User: The target is the ABC transporter domain of the ribose import ATP-binding protein RbsA from Salmonella typhi.

Target sequence: LQLKGIDKAFPGVKALSGAALNVYPGRVMALVGENGAGKSTMMKVLTGIYTRDAGSLLWLGKETTFNGPKSSQEAGIGIIHQELNLIPQLTIAENIFLGREFVNRFGKIDWKKMYAEADHLLAKLNLRFKSDKLVGELSIGDQQMVEIAKVLSFESKVIIMDEPTDALTDTETDSLFRVIRELKSQGRGIVYISHRMKEIFEICDDVTVFRDGQFIAEREVATLTEDSLIEMMVGRK

Starting minibinder: QSPMWRRIKRMILQIFVIALENVGIDISPRVIEQIADDAMQEVRRRNGPGIVFTPENQPLDREVAVTMRELIVEYRRRQ

This is the structural model for those sequences.
């Protein structure tokens, strides 16, 4: 996935000017910048919520324009929103396959298959809870894991995580990081949006810095310190 | 009671509209609202006309949600 030279303007505001972002298989790309730096706008361009005014988006080596979030999701781009979008009154399996239930030839839900596939997805993430548990009974961290499993049910190749630890305890954050490492081992690309420097240096492989709607730099995290990253975000020492 | 039914409907409708939209299911919010009305009527019919919805009736919230999912499956089969 490559976005290059991306422009986006709204009345009275140029939110992105020549912005860029790359996502590599099996790596975690941090997207950082101060509030108003263009991170949210770029994610909306990437997912097809906004149409770019200029620039190119290369998906799997082909120039692409997504027609809304449905088309980007069908292409293999999953997003895990800051807000959880699960139905607490339904089970894990029911949430994972909402609107995509396995239906037998009589038009009835094949419950045995649905729960088996949900359990398979949870096992793929090394998660131990049963798919027949109600989502409302789960901790926020475990609900986050269900969101990841739902995204995997679409066979997503790129997964966007927007501030995924804001509501998590340290223990839940550690569990999320173990799942991120599993996703990396499966060859998936991850965009990790966070303001928390410790997380960036712990789980991210690369970082892209935005400032004032512009691409500042792409660096390997291993070449940076917190001070050098903050300098790029702010534009001064 | 009517305010309580309206509150339950609004909660269930809002959750389902967002959840279905996020998985790319193209059903208009007005159709989802009609399905929610049908689900709540079916739940009321199953439990009798004197049923009272209170904050303590959480199993009833699940029955509405399950029925709603069933009706969504049926709606999509007919499309």
């Amino acid at each position: 996935l490559q976005l290059k030279g991306i422009d986006k303007a709204f009345p009275g505001v140029k939110a992105l000017s020549g912005a860029a972002l790359n996502v590599y298989p099996g790596r975690v790309m941090a997207l950082v910048g101060e509030n108003g730096a263009g991170k949210s706008t770029m994610m909306k361009v990437l997912t097809g919520i906004y149409t770019r005014d200029a620039g190119s988006l290369l998906w799997l080596g082909k120039e692409t324009t997504f027609n809304g979030p449905k088309s980007s999701q069908e292409a293999g781009i999953g997003i895990i929103h800051q807000e959880l979008n699960l139905i607490p009154q339904l089970t894990i399996a029911e949430n994972i396959f909402l609107g995509r239930e396995f239906v037998n030839r009589f038009g009835k839900i094949d419950w045995k298959k649905m729960y088996a596939e949900a359990d398979h997805l949870l096992a793929k993430l090394n998660l131990r809870f049963k798919s027949d548990k109600l989502v409302g009974e789960l901790s926020i961290g475990d609900q986050q894991m269900v969101e990841i499993a739902k995204v995997l049910s679409f066979e997503s190749k790129v997964i966007i995580m927007d501030e995924p630890t804001d509501a998590l305890t340290d223990t839940e954050t550690d569990s999320l990081f173990r799942v991120i490492r599993e996703l990396k081992s499966q060859g998936r690309g991850i965009v990790y949006i966070s303001h928390r420097m410790k997380e960036i240096f712990e789980i991210c492989d690369d970082v892209t810095v935005f400032r004032d709607g512009q691409f500042i730099a792409e660096r390997e995290v291993a070449t940076l310190t917190e001070d050098s990253l903050i300098e790029m975000m702010v534009g001064r020492k | 009671q009517s305010p309580m039914w309206r509150r339950i409907k609004r909660m269930i409708l809002q959750i389902f509209v967002i959840a279905l939209e996020n998985v790319g299911i193209d059903i208009s919010p007005r159709v989802i609202e009609q399905i929610a009305d049908d689900a709540m009527q079916e739940v009321r019919r199953r439990n009798g006309p004197g049923i009272v919805f209170t904050p303590e009736n959480q199993p009833l919230d699940r029955e509405v949600a399950v029925t709603m999912r069933e009706l969504i499956v049926e709606y999509r089969r007919r499309q």

Nothing here is measured; all structures and effects on binding are a model's predictions.

The first round is D61L, in the binder's helix 3, where D61 only grazes target Q89. Is it likely to harm binding?

Reply: No, it is predicted to help greatly. L61 rests against target Q89, while binder R69 stops packing against target E94. Leucine probably offers Q89 a better surface than a short, charged aspartate does. This variant becomes the incumbent, the design to build on and compare against.

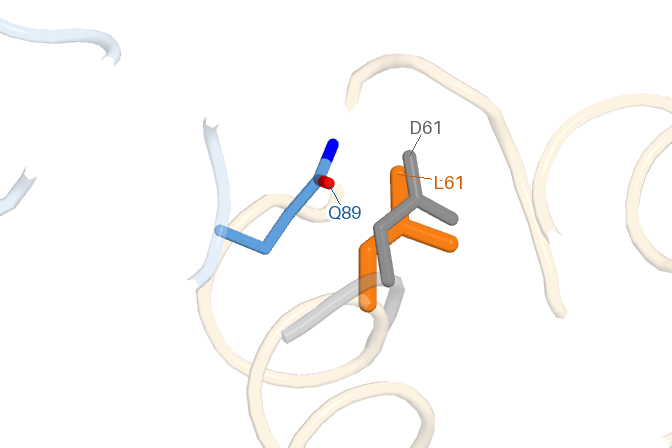
D61L beside target Q89, with the old side chain gray, the new one orange and the target blue. Each close-up shows one of several predicted models, with close polar atoms joined by dashes; some don't hold up in repeat predictions, and the text doesn't count them.

User: Next is A19W, in helix 1, where A19 sits against target I87. Does predicted binding go down?

Reply: Yes, it drops steeply. The model cannot place this binder reliably, so there are no new contacts to read. Tryptophan is probably too large for the space. The incumbent stays.

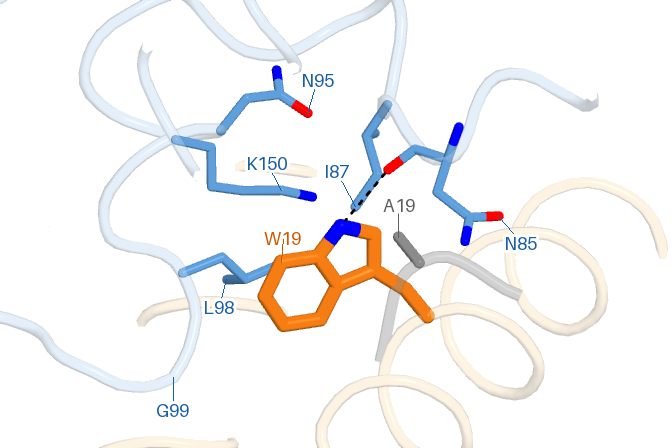
A19W with target N85, I87, N95, L98, G99 and K150.

User: Binder F16, in the same helix, also touches target I87. Is the F16I variant predicted to bind more strongly?

Reply: No, it appears to bind far more weakly, and no dependable bound structure emerges. A shorter, branched side chain may fail to cover the hydrophobic surface that the ring reaches. F16 is kept.

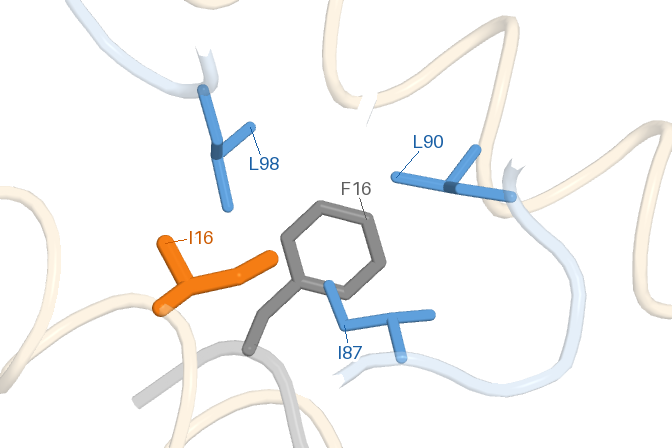
F16I with target I87, L90 and L98.

User: This round pairs I15L with F16Y in helix 1. I15 lies against target I87 and P88, and F16 against I87. Is the pair likely to be harmful?

Reply: No, it is predicted to be neutral, and neither replacement is kept. L15 retains only P88, while Y16 still meets I87, suggesting that another aromatic ring can serve. Binder R69 trades its salt bridge to target E94 and its contact with W111 for packing against E94 and hydrogen bonds to the E94 and F97 backbones.

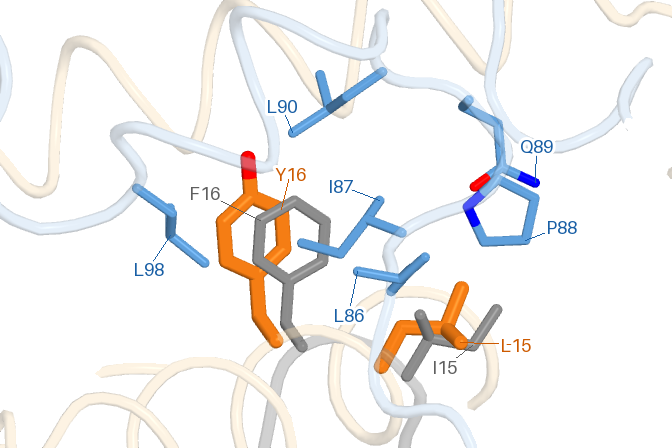
I15L and F16Y with target residues including I87, P88 and L98.

User: Binder T67, in helix 3, has no lasting contact with the target. After T67I, does modelled binding fall?

Reply: No, it stays level. I67 does not engage the target either, which probably explains the indifference. The incumbent is unchanged.

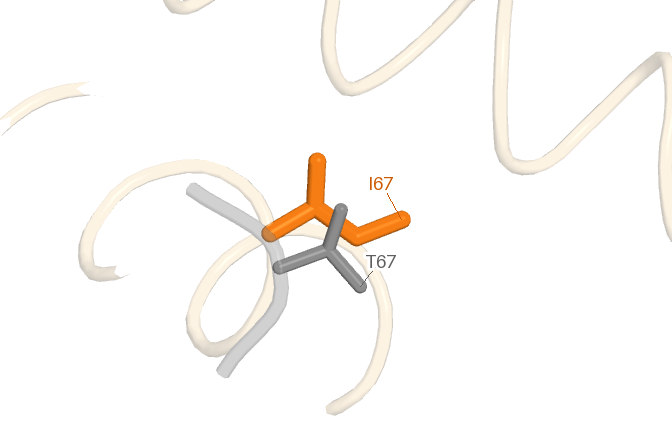
T67I, with no target residue near enough to draw.

User: In helix 3, R62 forms a salt bridge with target E94, hydrogen-bonds to the Q89 backbone and touches L134. Is R62H predicted to strengthen binding?

Reply: No, it appears to weaken it severely. H62 contacts target L90, E94 and L134 and hydrogen-bonds to E94, but loses the salt bridge and backbone bond. Binder R69 also loses its E94 salt bridge and its contacts with target I109 and W111. New packing by binder V23, A65 and V66 does not compensate. Arginine's reach and charge probably matter here, and R62 stays.

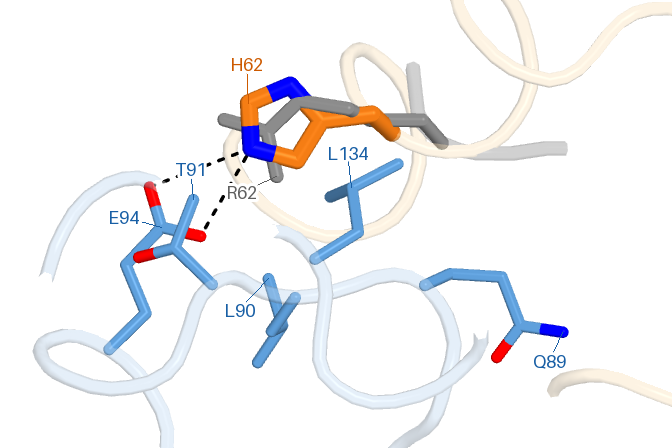
R62H with target Q89, L90, T91, E94 and L134.

User: Q58R and A65L come together in helix 3. Q58 brushes target Q89, and A65 sits against target L90. Are they likely to hurt binding?

Reply: Yes, the predicted harm is large, with no trustworthy placement of the binder. Leucine may crowd L90, but the effects of the two replacements cannot be separated. Both are dropped.

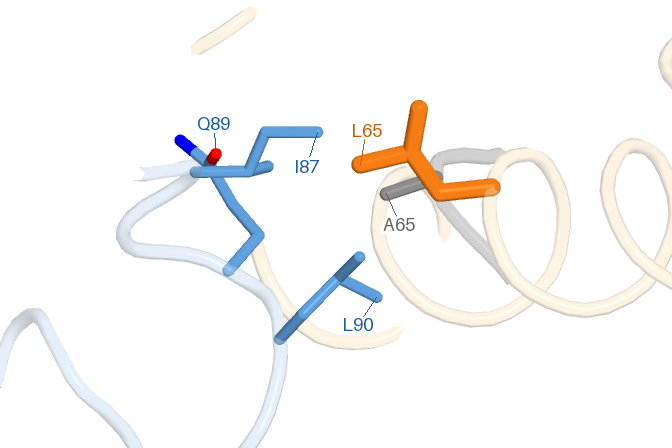
A65L with target I87, Q89 and L90.

User: Back in helix 1, I15Q replaces the isoleucine that meets target I87 and P88. Does predicted binding go down?

Reply: No, it goes up instead, and I15Q joins the incumbent. Q15 only skims target I87, P88 and Q89, and binder N22 loosens from target N85. These contacts do not explain the gain.

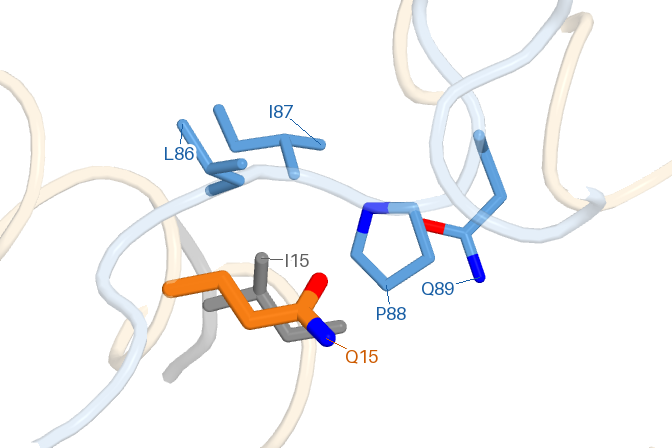
I15Q with target L86, I87, P88 and Q89.

User: Binder N22, in helix 1, now makes only glancing contact with target Q73, H81 and N85. Is N22G predicted to bind more strongly?

Reply: No, it appears comparable. The G22 backbone hydrogen-bonds to target Q73, and the deleted side chain was probably contributing little. The incumbent keeps N22.

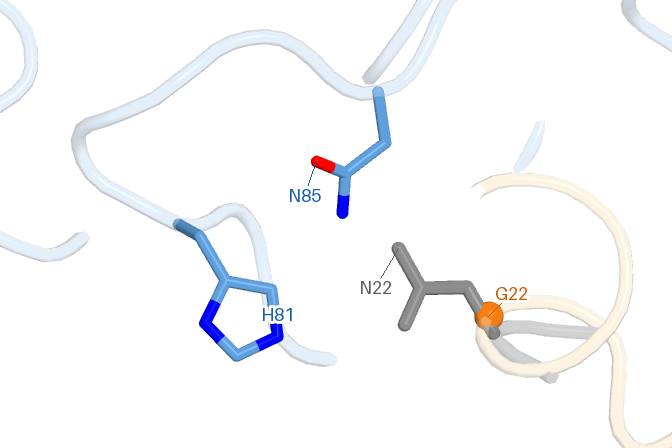
N22G with target H81 and N85.

User: G24, in the binder loop after helix 1, lightly touches target K70 and Q73. Is G24N likely to be harmful?

Reply: No, it is predicted to be beneficial. N24 nestles against target P69 and K70 and hydrogen-bonds to Q73 and the P69 backbone. Binder N22 also settles against target H81 and N85, and binder R69 against target L98. The new amide plausibly anchors the loop to this target helix. G24N is carried forward.

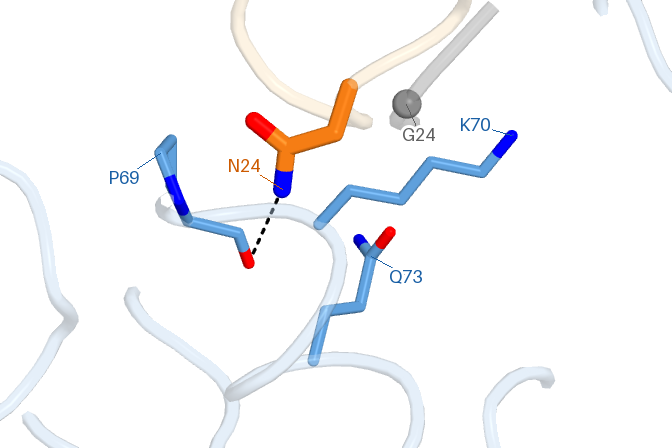
G24N with target P69, K70 and Q73.

User: Next come I18K and N22S in helix 1. I18 contacts target N85, and N22 contacts H81 and N85. Does computed binding decline?

Reply: No, it rises, and both enter the incumbent. K18 forms a salt bridge with target E83, while S22 keeps the N85 contact. The charge pairing or the smaller side chain at 22 could help, but this round isolates neither.

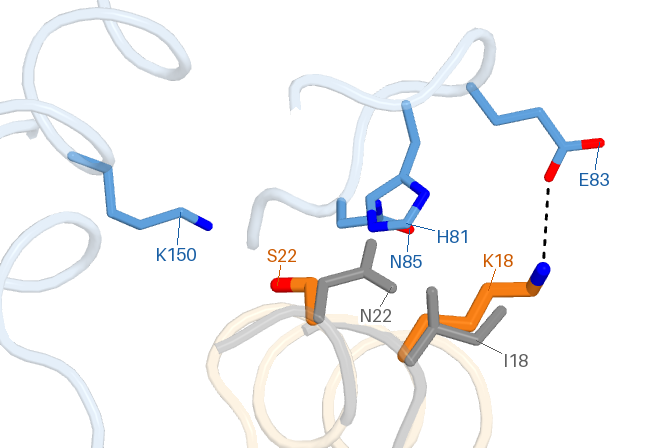
I18K and N22S with target H81, E83, N85 and K150.

User: Binder R69, in helix 3, has a salt bridge to target E94 and lies along L98, E101 and W111. Is the R69W variant predicted to bind more strongly?

Reply: No, it appears to bind more weakly, so R69 stays. W69 hydrogen-bonds to the target's E94 backbone and contacts E94, L98, E101, I109, W111 and M114. Binder V73 and R77 gain contacts too, though binder Q58 loses its hydrogen bond to target Q89. The extra packing may not repay the lost salt bridge, although that bridge also disappears with I15L and F16Y at no net cost.

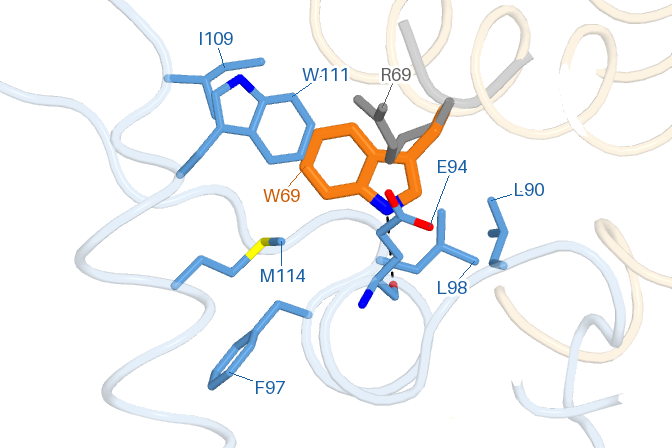
R69W with target residues including E94, L98, I109, W111 and M114.

User: K18T replaces the helix 1 lysine that pairs with target E83. Is that likely to harm binding?

Reply: No, the prediction is neutral. T18 loses the salt bridge and merely grazes target N85. The bridge therefore seems dispensable, and the earlier gain may owe more to removing I18 or introducing S22. The incumbent retains K18.

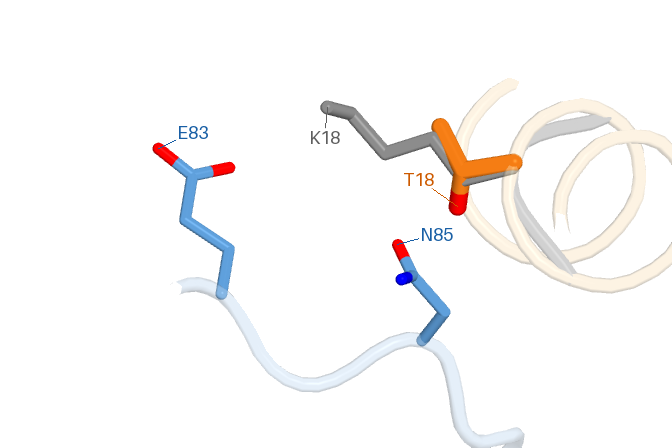
K18T with target E83 and N85.

User: This round combines A19K in helix 1 with L61I in helix 3. A19 rests on target I87, and L61 on target Q89. Does predicted binding go down?

Reply: Yes, sharply, and neither is kept. K19 contacts target I87, N95 and L98 and hydrogen-bonds to the N95 backbone, but brings its positive charge near target K150. I61 still meets Q89, and binder R62, R69 and V73 gain packing. Repulsion and crowding at 19 are plausible causes, and crowding would also fit A19W, but L61I may share the blame.

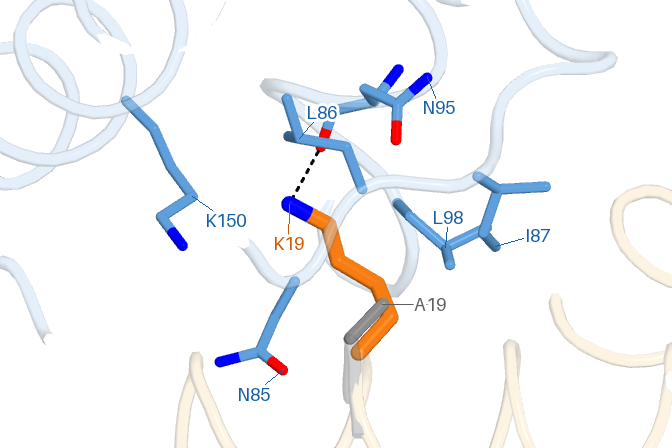
A19K with target residues including I87, N95, L98 and K150.

User: Binder R76, in helix 3, lies against target G99 and hydrogen-bonds to its backbone. Is R76L predicted to bind more strongly?

Reply: No, it appears comparable. L76 still touches G99 without the hydrogen bond, suggesting that the bond adds little. The incumbent stands.

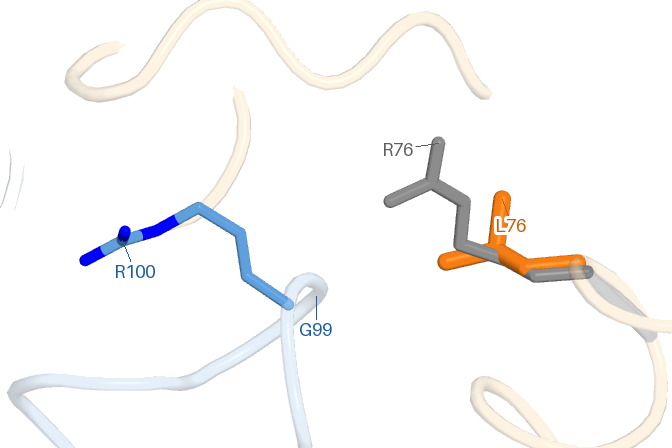
R76L with target G99 and R100.

User: Which design ranks best overall?

Reply: The incumbent carrying I15Q, I18K, N22S, G24N and D61L. It is predicted to bind far better than the start, with a confidently modelled interface.

Its sequence: QSPMWRRIKRMILQQFVKALESVNIDISPRVIEQIADDAMQEVRRRNGPGIVFTPENQPLLREVAVTMRELIVEYRRRQ

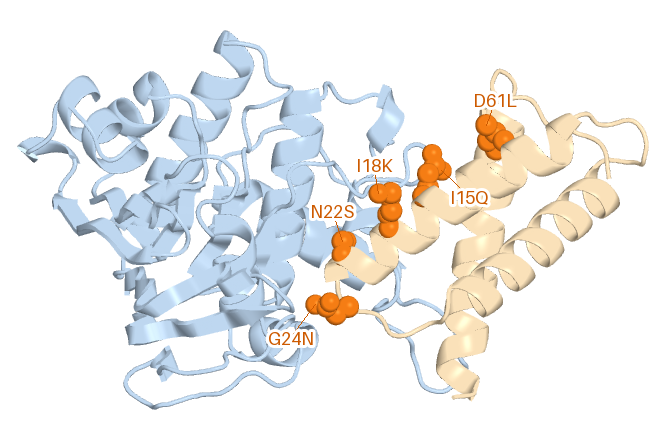
The final complex, with the target pale blue, the binder pale orange and the replaced side chains as orange spheres.

User: What does this target want from a binder?

Reply: The predictions favor a close hydrophobic fit between helix 1 and target I87 and L98, with an aromatic ring at binder position 16, a small alanine at 19 and leucine at 20. In helix 3, they favor leucine at 61 against target Q89, and arginines at 62 and 69 paired with target E94.

Around that core, they favor polar binder residues: glutamine at 15, asparagine at 24 to hydrogen-bond with target P69 and Q73, and lysine or threonine at 18 alongside serine at 22. Binder positions 67 and 76 tolerate the replacements tried.

They disfavor bulk at binder position 19, losing the ring at 16, histidine at 62 and tryptophan at 69, even where contacts multiply. Positive charge at 19 and a larger side chain at 65 also look risky, though each appears only alongside another replacement.